Minibinder variants against an Arthrobacter ArsR family transcriptional regulator

Target sequence: MENPVTRAKTPSTVPAQRPPWTFLTNHGHVLLAVTANSRALVEDIAATVGITARATLHILADLEDAGYLQRVREGRRTRYVVQPTQHFRHPATAHQEIGALLAIFTPTNVTPPKESS

Starting binder sequence: SRLRQRRIGMLFLRELARRNPEYREVGRLYAEYYARYEAAAPRGEPELTPFQRRIERLLEQVVLQNPGDYADFLSRSRRQ

Computed backbone of the complex, before any changes:
């Protein structure tokens, strides 16, 4: 039986493998990617998320159908307009707007608490 | 679903091949593969042979080369 000696320390010059699990789904990561760059190319979104271009296009369609984003044609380019007031889909978090997630990853994602009187 | 996504891929290749003869072979191969996949799917997720995995990679390459066409196709098919 081959026992592949653990190559546990992949050199930094090799692309990192995806961890066995992550806190967000690919839908979440695609939404974050287009929020960060509203004119991102599909191939760049795919590379960032670590999925295929076809999977990316299916996810973008899912997000648009559910109202989380709209595609706007700008000549040969597509611009994504994200709708941060749409709510999460899972019943456990449906009381929250997706904007709460998006805010975690923006440069000014925390507003100081209102001063107490 | 995986079955629905493969069906969409098959239909996309069929439409693309009608307009672009260079995709006729890929379209034919994927349709034959899809028919077997569809027949096996009720018994659970079929395990793909190395040849079938290659056919899936061919679809991925076609989509990467034609992302706008695929996006437009998805928009039309999801409105049905």
């Amino acid at each position: 039986m081959e026992n592949p000696v653990t190559r546990a320390k992949t050199p930094s010059t090799v692309p990192a493998q995806r961890p066995p699990w992550t806190f967000l789904t690919n839908h979440g990561h695609v939404l974050l990617a287009v929020t960060a760059n509203s004119r991102a190319l599909v191939e760049d979104i795919a590379a960032t998320v670590g999925i295929t271009a076809r999977a990316t296009l299916h996810i973008l369609a899912d997000l648009e159908d559910a109202g989380y984003l709209q595609r706007v044609r700008e000549g040969r380019r597509t611009r994504y307009v994200v709708q941060p007031t749409q709510h999460f889909r899972h019943p456990a978090t449906a009381h929250q707007e997706i904007g709460a997630l998006l805010a975690i990853f923006t440069p000014t994602n925390v507003t100081p608490p209102k001063e107490s009187s | 679903s995986r079955l629905r996504q493969r069906r969409i891929g098959m239909l996309f290749l069929r439409e693309l091949a009608r307009r672009n003869p260079e995709y006729r072979e890929v379209g034919r191969l994927y349709a034959e593969y899809y028919a077997r996949y569809e027949a096996a799917a009720p018994r659970g997720e079929p395990e793909l042979t190395p040849f079938q995995r290659r056919i899936e990679r061919l679809l991925e390459q076609v989509v990467l080369q034609n992302p706008g066409d695929y996006a437009d196709f998805l928009s039309r098919s999801r409105r049905q």

All structures here are computed, so every effect on binding is a prediction rather than a measurement.

Variant 1. Ala71→Tyr, in binder helix 4, makes the design more likely to bind, by the model. Alanine only grazes target Leu57 and Arg71. Tyrosine lies against target Leu57, Leu60, Ala61 and Arg71 and hydrogen-bonds to Glu64 and the Leu60 backbone, while binder Gln5 gains a hydrogen bond to target His58. Covering this largely nonpolar patch probably helps, and the variant becomes the parent sequence.

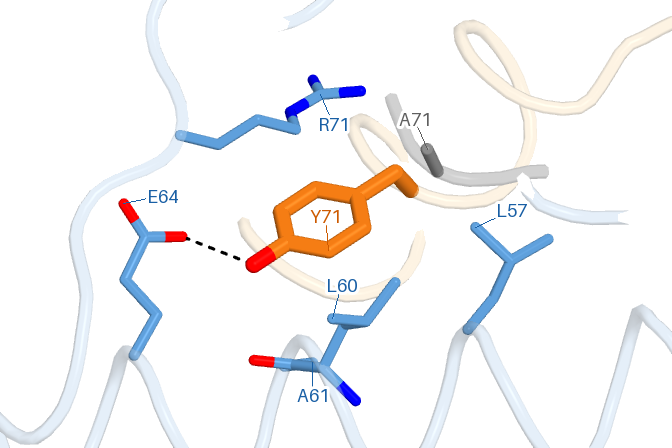
Ala71→Tyr, with the old side chain gray, the new one orange, and target Leu57, Leu60, Ala61, Glu64 and Arg71 blue. In every panel, a dashed line is a polar contact in that particular model; some don't hold up in repeat predictions, and the text doesn't count them.

Variant 2. With Tyr70→Leu, also in helix 4, predicted binding is far less likely. The parent's tyrosine rests on target Arg54, Leu57 and His58 and hydrogen-bonds to Arg54 and His58. The variant cannot be placed reliably, perhaps because leucine offers neither the ring nor the hydroxyl.

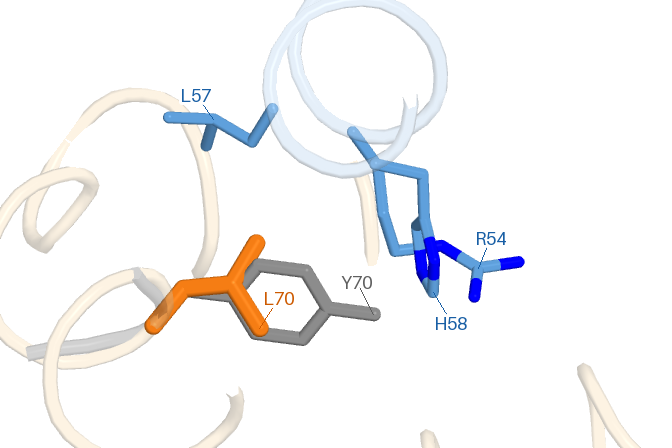
Tyr70→Leu overlaid on the parent's pose, beside target Arg54, Leu57 and His58.

Variant 3. Arg78→Leu, late in helix 4, lowers the modeled likelihood of binding. Leucine keeps contact with target Ala61 and touches Asp65, but gives up arginine's salt bridges to Asp62 and Asp65. This comparison alone does not establish that the lost charge is the cause.

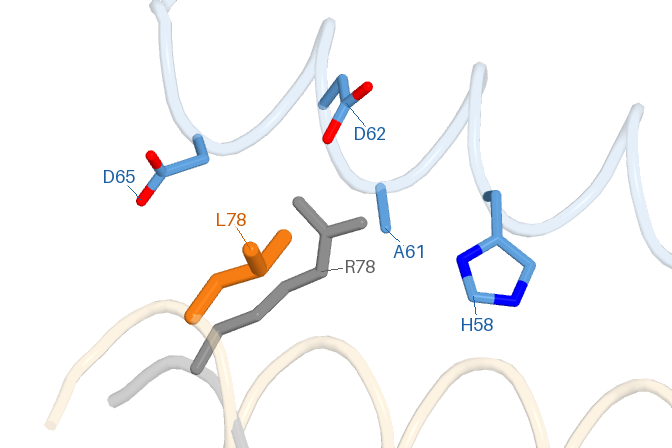
Arg78→Leu near target His58, Ala61, Asp62 and Asp65.

Variant 4. The helix 4 mutation Tyr71→Pro leaves the design far less likely to bind, by the model. No dependable complex emerges. Proline lacks the backbone NH that a helix uses for hydrogen bonding, so it may distort this segment as well as uncover target Leu60 and Ala61.

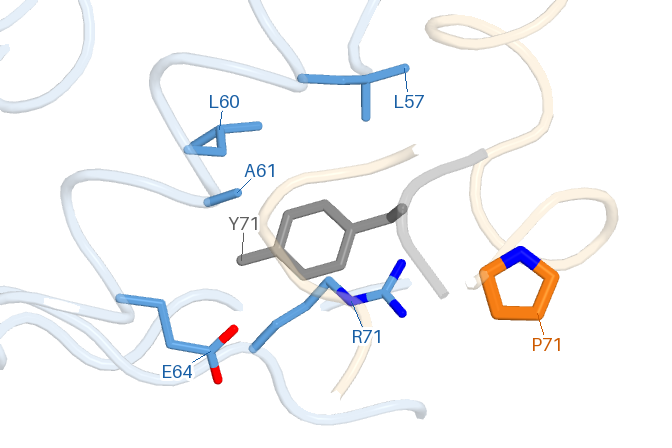
Tyr71→Pro placed on the parent's pose, with target Leu57, Leu60, Ala61, Glu64 and Arg71.

Variant 5. Glu60→Asp, in helix 3, raises the predicted likelihood of binding. Either acid touches target Thr52 and forms a salt bridge with Arg54, and binder Gln5 loses its hydrogen bonds to target Arg54 and His58. The shorter side chain may hold its charge in place more easily, but the contacts do not explain the gain. Asp60 joins the parent sequence.

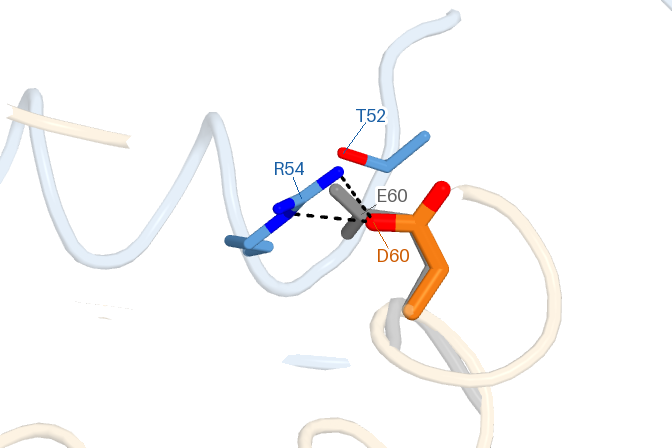
Glu60→Asp beside target Thr52 and Arg54, with the previous binder overlaid on the new pose.

Variant 6. After Leu59→Trp in helix 3, the model finds binding far less likely. Tryptophan touches target Arg54 as leucine does, but binder Val63 shifts from target Arg54 to Ala53, and binder Asp60 leaves target Thr52. The bulky ring seems to disturb its neighbors' fit.

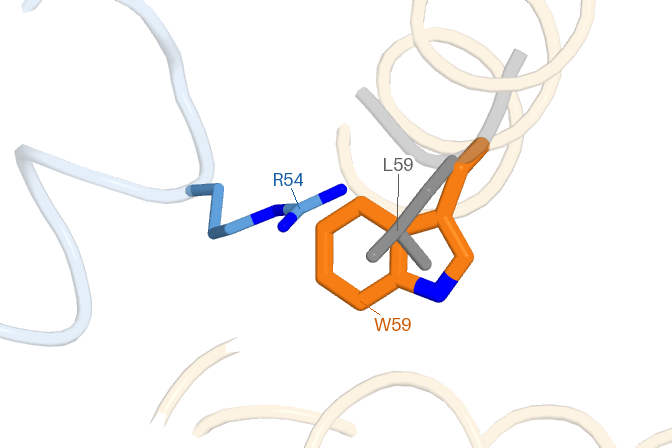
Leu59→Trp next to target Arg54.

Variant 7. Tyr71→Ile, in helix 4, is about as likely to bind as the parent sequence, by the model. Isoleucine loses tyrosine's hydrogen bonds but still covers target Leu57, Leu60, Ala61 and Arg71, suggesting that packing matters most here. Other contacts rearrange: binder Val63 and Pro67 reach target Leu57, for example, while binder Gln5 leaves target His58. The parent keeps Tyr71.

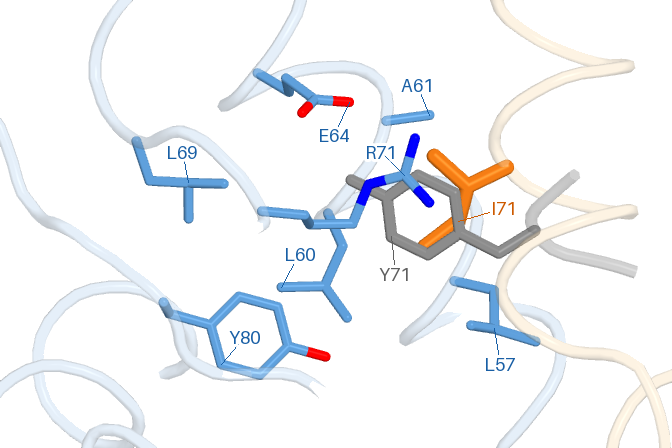
Tyr71→Ile among target Leu57, Leu60, Ala61, Glu64, Leu69, Arg71 and Tyr80.

Variant 8. Leu64→Pro, in helix 3, sharply reduces the predicted chance of binding. Leucine sits against target Glu43 and Ala53, whereas the variant has no trustworthy placement. Lost packing and a disrupted helix could each contribute.

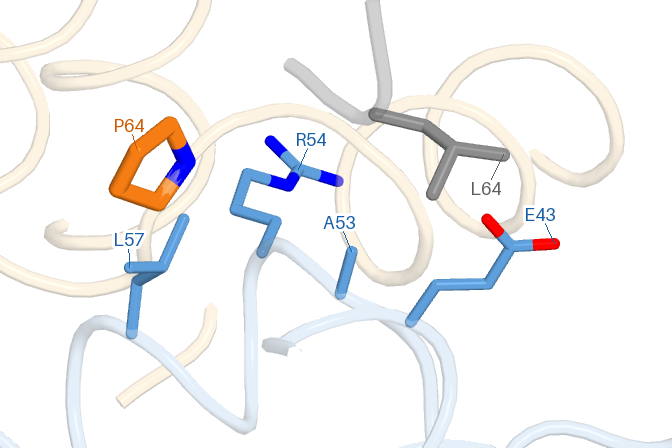
Leu64→Pro superimposed on the parent's pose, near target Glu43, Ala53, Arg54 and Leu57.

Variant 9. With Gln5→Ser in helix 1, the modeled likelihood of binding is essentially unchanged. Glutamine leans on target His58 and the shorter serine scarcely reaches it, so this contact appears to add little. The parent retains Gln5.

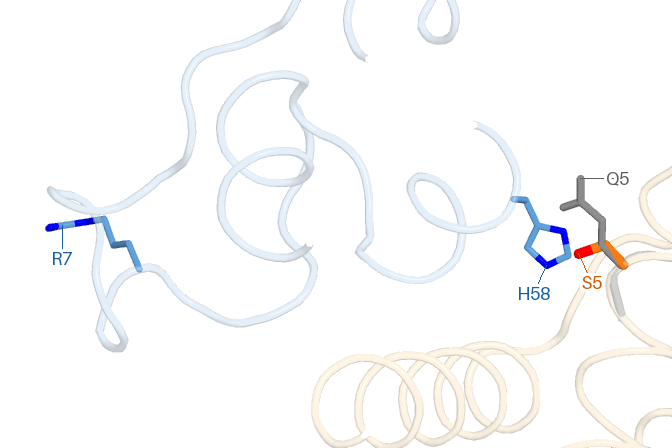
Gln5→Ser with target Arg7 and His58.

Variant 10. Tyr30→Asp, in helix 2, is far less likely to bind, according to the model. Tyrosine only brushes target Arg54 and aspartate makes no consistent contact, so the interface does not account for the drop. The ring may instead support the binder's own fold.

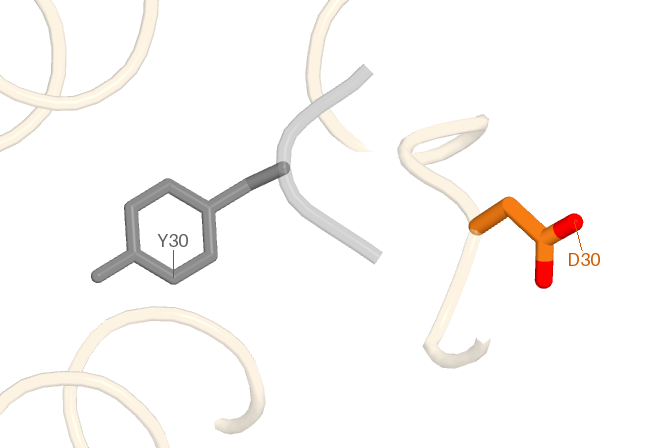
Tyr30→Asp, with the parent overlaid on the new pose and no target residue close enough to draw.

Variant 11. The model rates Asp60→Gln, in helix 3, far less likely to bind. Aspartate touches target Thr52 and pairs with Arg54, while glutamine yields no reliable complex. Since the similarly sized glutamate is tolerated here, the missing negative charge is the likelier cause than length.

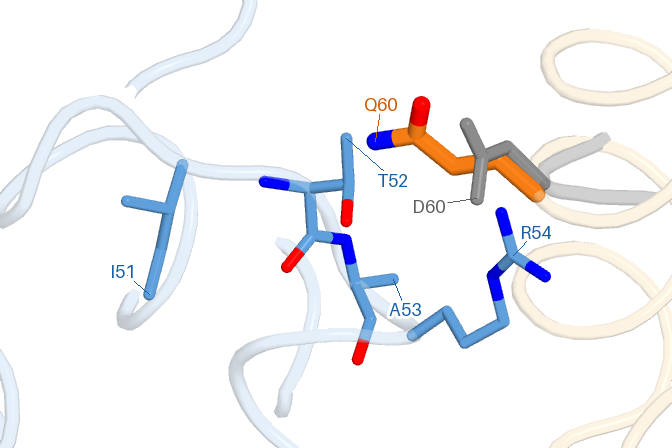
Asp60→Gln set on the parent's pose, beside target Ile51, Thr52, Ala53 and Arg54.

Variant 12. Tyr70→Gln, in helix 4, makes predicted binding far less likely. Tyrosine spans target Arg54, Leu57 and His58 and hydrogen-bonds to His58, and without it the binder's position is uncertain. Together with the leucine result, this suggests that neither polarity nor hydrophobicity alone replaces the hydroxyl-bearing ring.

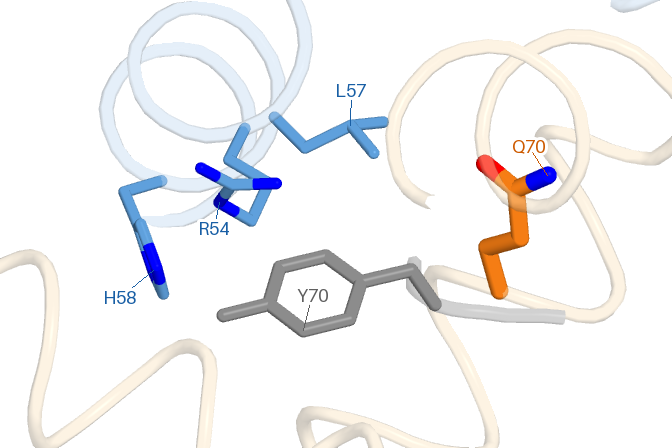
Tyr70→Gln near target Arg54, Leu57 and His58.

Variant 13. Asp60→Trp in helix 3 gives a design that is far less likely to bind, by the model. No convincing arrangement with the target is found. A large neutral ring cannot reproduce the salt bridge to target Arg54 and may also crowd Thr52.

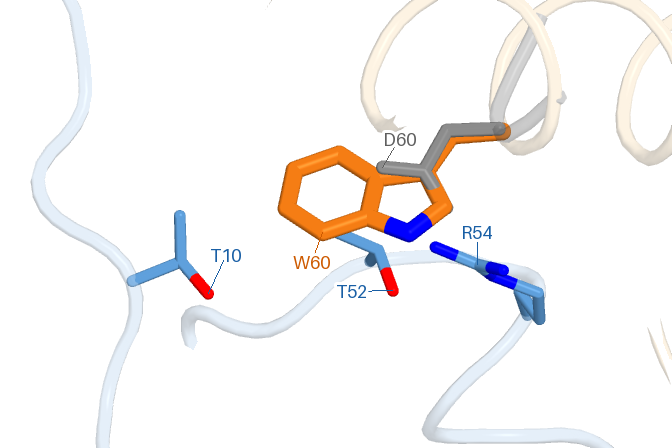
Asp60→Trp overlaid on the parent's pose, with target Thr10, Thr52 and Arg54.

Variant 14. Arg78→Val, in helix 4, leaves the predicted chance of binding about the same. Arginine's packing against target Ala61 and Asp62 disappears, as do its salt bridges to Asp62 and Asp65, and valine merely skims Asp65. The bridges therefore look dispensable, and the contacts do not explain why leucine fares worse. Arg78 stays in the parent.

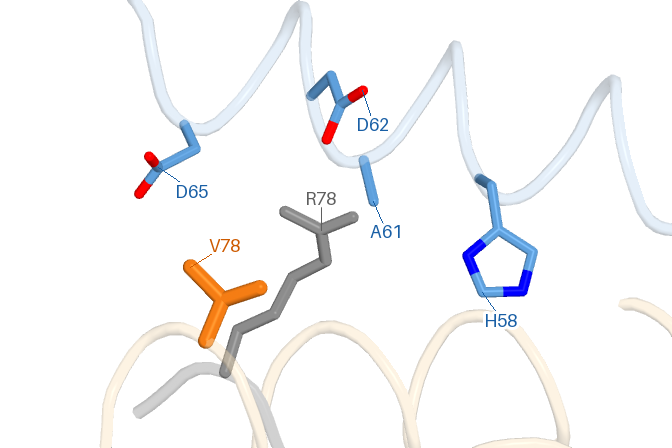
Arg78→Val beside target His58, Ala61, Asp62 and Asp65.

Variant 15. With Asp60→Asn in helix 3, binding becomes far less likely in the model. Asparagine replaces the salt bridge to target Arg54 with a hydrogen bond and loses contact with Thr52. Because the side chains are nearly identical in shape, this is the clearest sign that the position needs a negative charge.

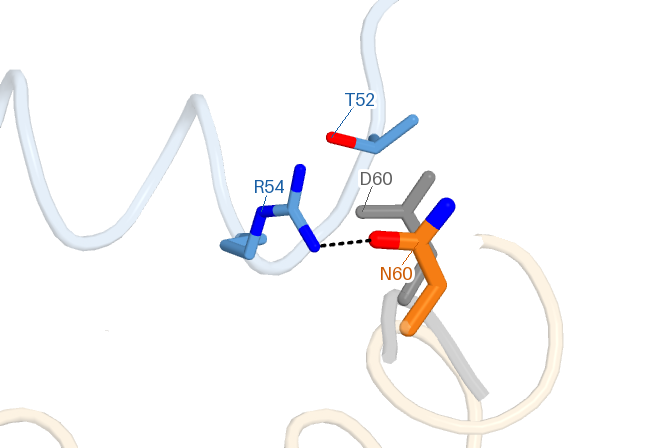
Asp60→Asn with target Thr52 and Arg54.

Variant 16. Gly68→Asp, early in helix 4, is more likely to bind, by the model. Glycine hardly reaches target Arg71, whereas aspartate forms salt bridges with the target's strand residues Arg71 and Arg73 and rests against Arg73. Binder Asp72 loses its own bridge to target Arg71, but the new acid appears to complement this basic patch better. Asp68 is carried into the parent sequence.

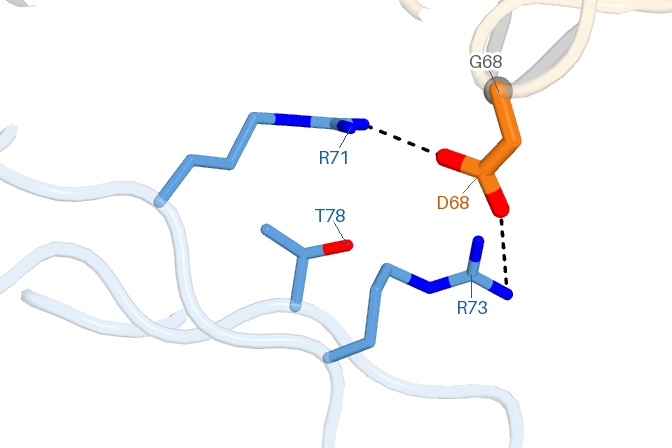
Gly68→Asp near target Arg71, Arg73 and Thr78.

Variant 17. Leu74→His, in helix 4, greatly lowers the modeled likelihood of binding. Leucine contacts target Leu57 and His58, but histidine keeps only His58, and binder Tyr71 loses its hydrogen bond to the backbone of target Leu60. A polar ring is probably a poor partner for the nonpolar surface of target Leu57.

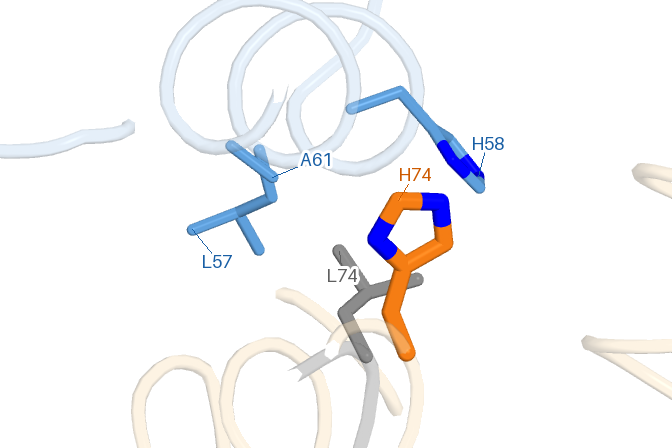
Leu74→His beside target Leu57, His58 and Ala61.

Variant 18. For Glu56→Trp, in helix 3, the model judges binding far less likely. A salt bridge to target Arg54 gives way to simple packing, and binder Leu64 loses contact with target Ala53. Added bulk apparently cannot substitute for charge pairing with this arginine.

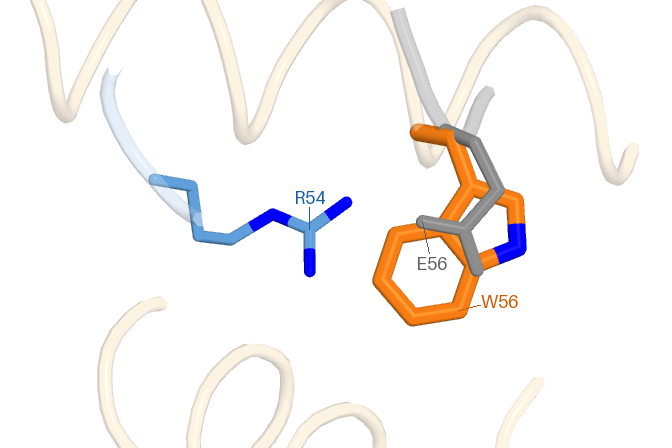
Glu56→Trp next to target Arg54.

Variant 19. Tyr71→His, in helix 4, makes predicted binding less likely. Histidine still touches target Leu57 and Arg71 but loses tyrosine's hydrogen bonds and its packing against Leu60 and Ala61. The salt bridge to target Arg71 also passes from binder Asp68 to Asp72. Since isoleucine manages without those hydrogen bonds, reduced nonpolar coverage is the more plausible explanation.

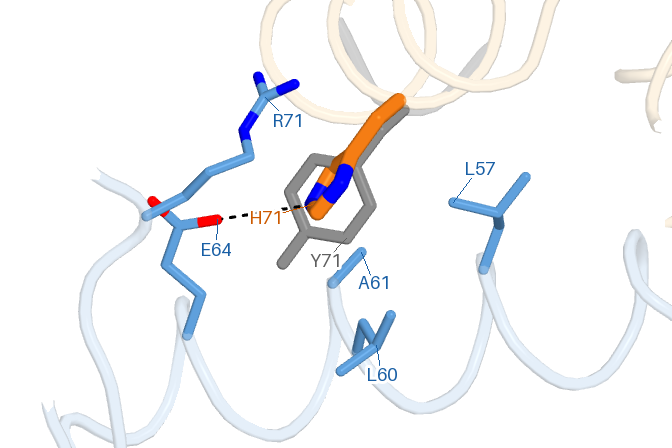
Tyr71→His with target Leu57, Leu60, Ala61, Glu64 and Arg71, the parent overlaid on the new pose.

The best design is variant 16, which combines Ala71→Tyr, Glu60→Asp and Gly68→Asp. By the model it is far more likely to bind than the starting sequence, and its interface is predicted with confidence.

Final binder sequence: SRLRQRRIGMLFLRELARRNPEYREVGRLYAEYYARYEAAAPRGEPELTPFQRRIERLLDQVVLQNPDDYYDFLSRSRRQ

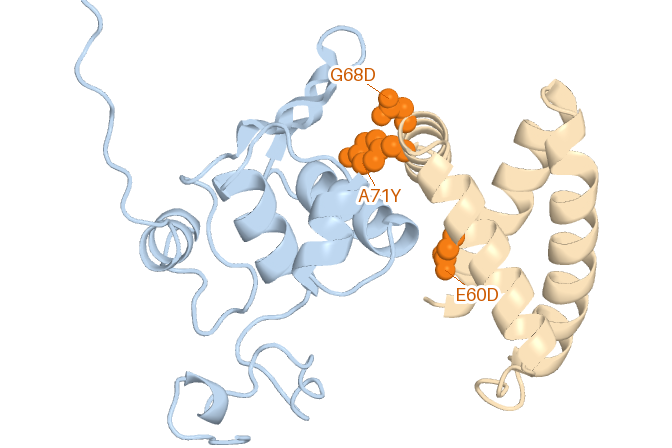
The final complex, with the target pale blue, the binder pale orange, and the changed binder side chains Asp60, Asp68 and Tyr71 as orange spheres.

The predictions favor a binder whose helices 3 and 4 carry the interface, pairing acids with the target's arginines and covering the nonpolar patch around target Leu57. In helix 3, they favor Glu56 and Asp60 facing target Arg54, with aspartate ahead of glutamate at position 60. Binder Leu59, Val63 and Leu64 supply the surrounding aliphatic packing.

In helix 4, they favor Asp68 opposite target Arg71 and Arg73, and Tyr70 and Leu74 over target Leu57 and His58. Binder position 71 does best with a side chain that also covers target Leu60 and Ala61, as tyrosine and isoleucine do. Binder positions 5 and 78 appear less critical, although leucine at 78 is disfavored.

The changes to avoid, by the model, are neutral residues at binder positions 56 and 60, proline in the contacting helices, tryptophan at 59, histidine at 71 or 74, and leucine or glutamine at 70. Binder Tyr30 is also worth keeping, despite its marginal contact with the target.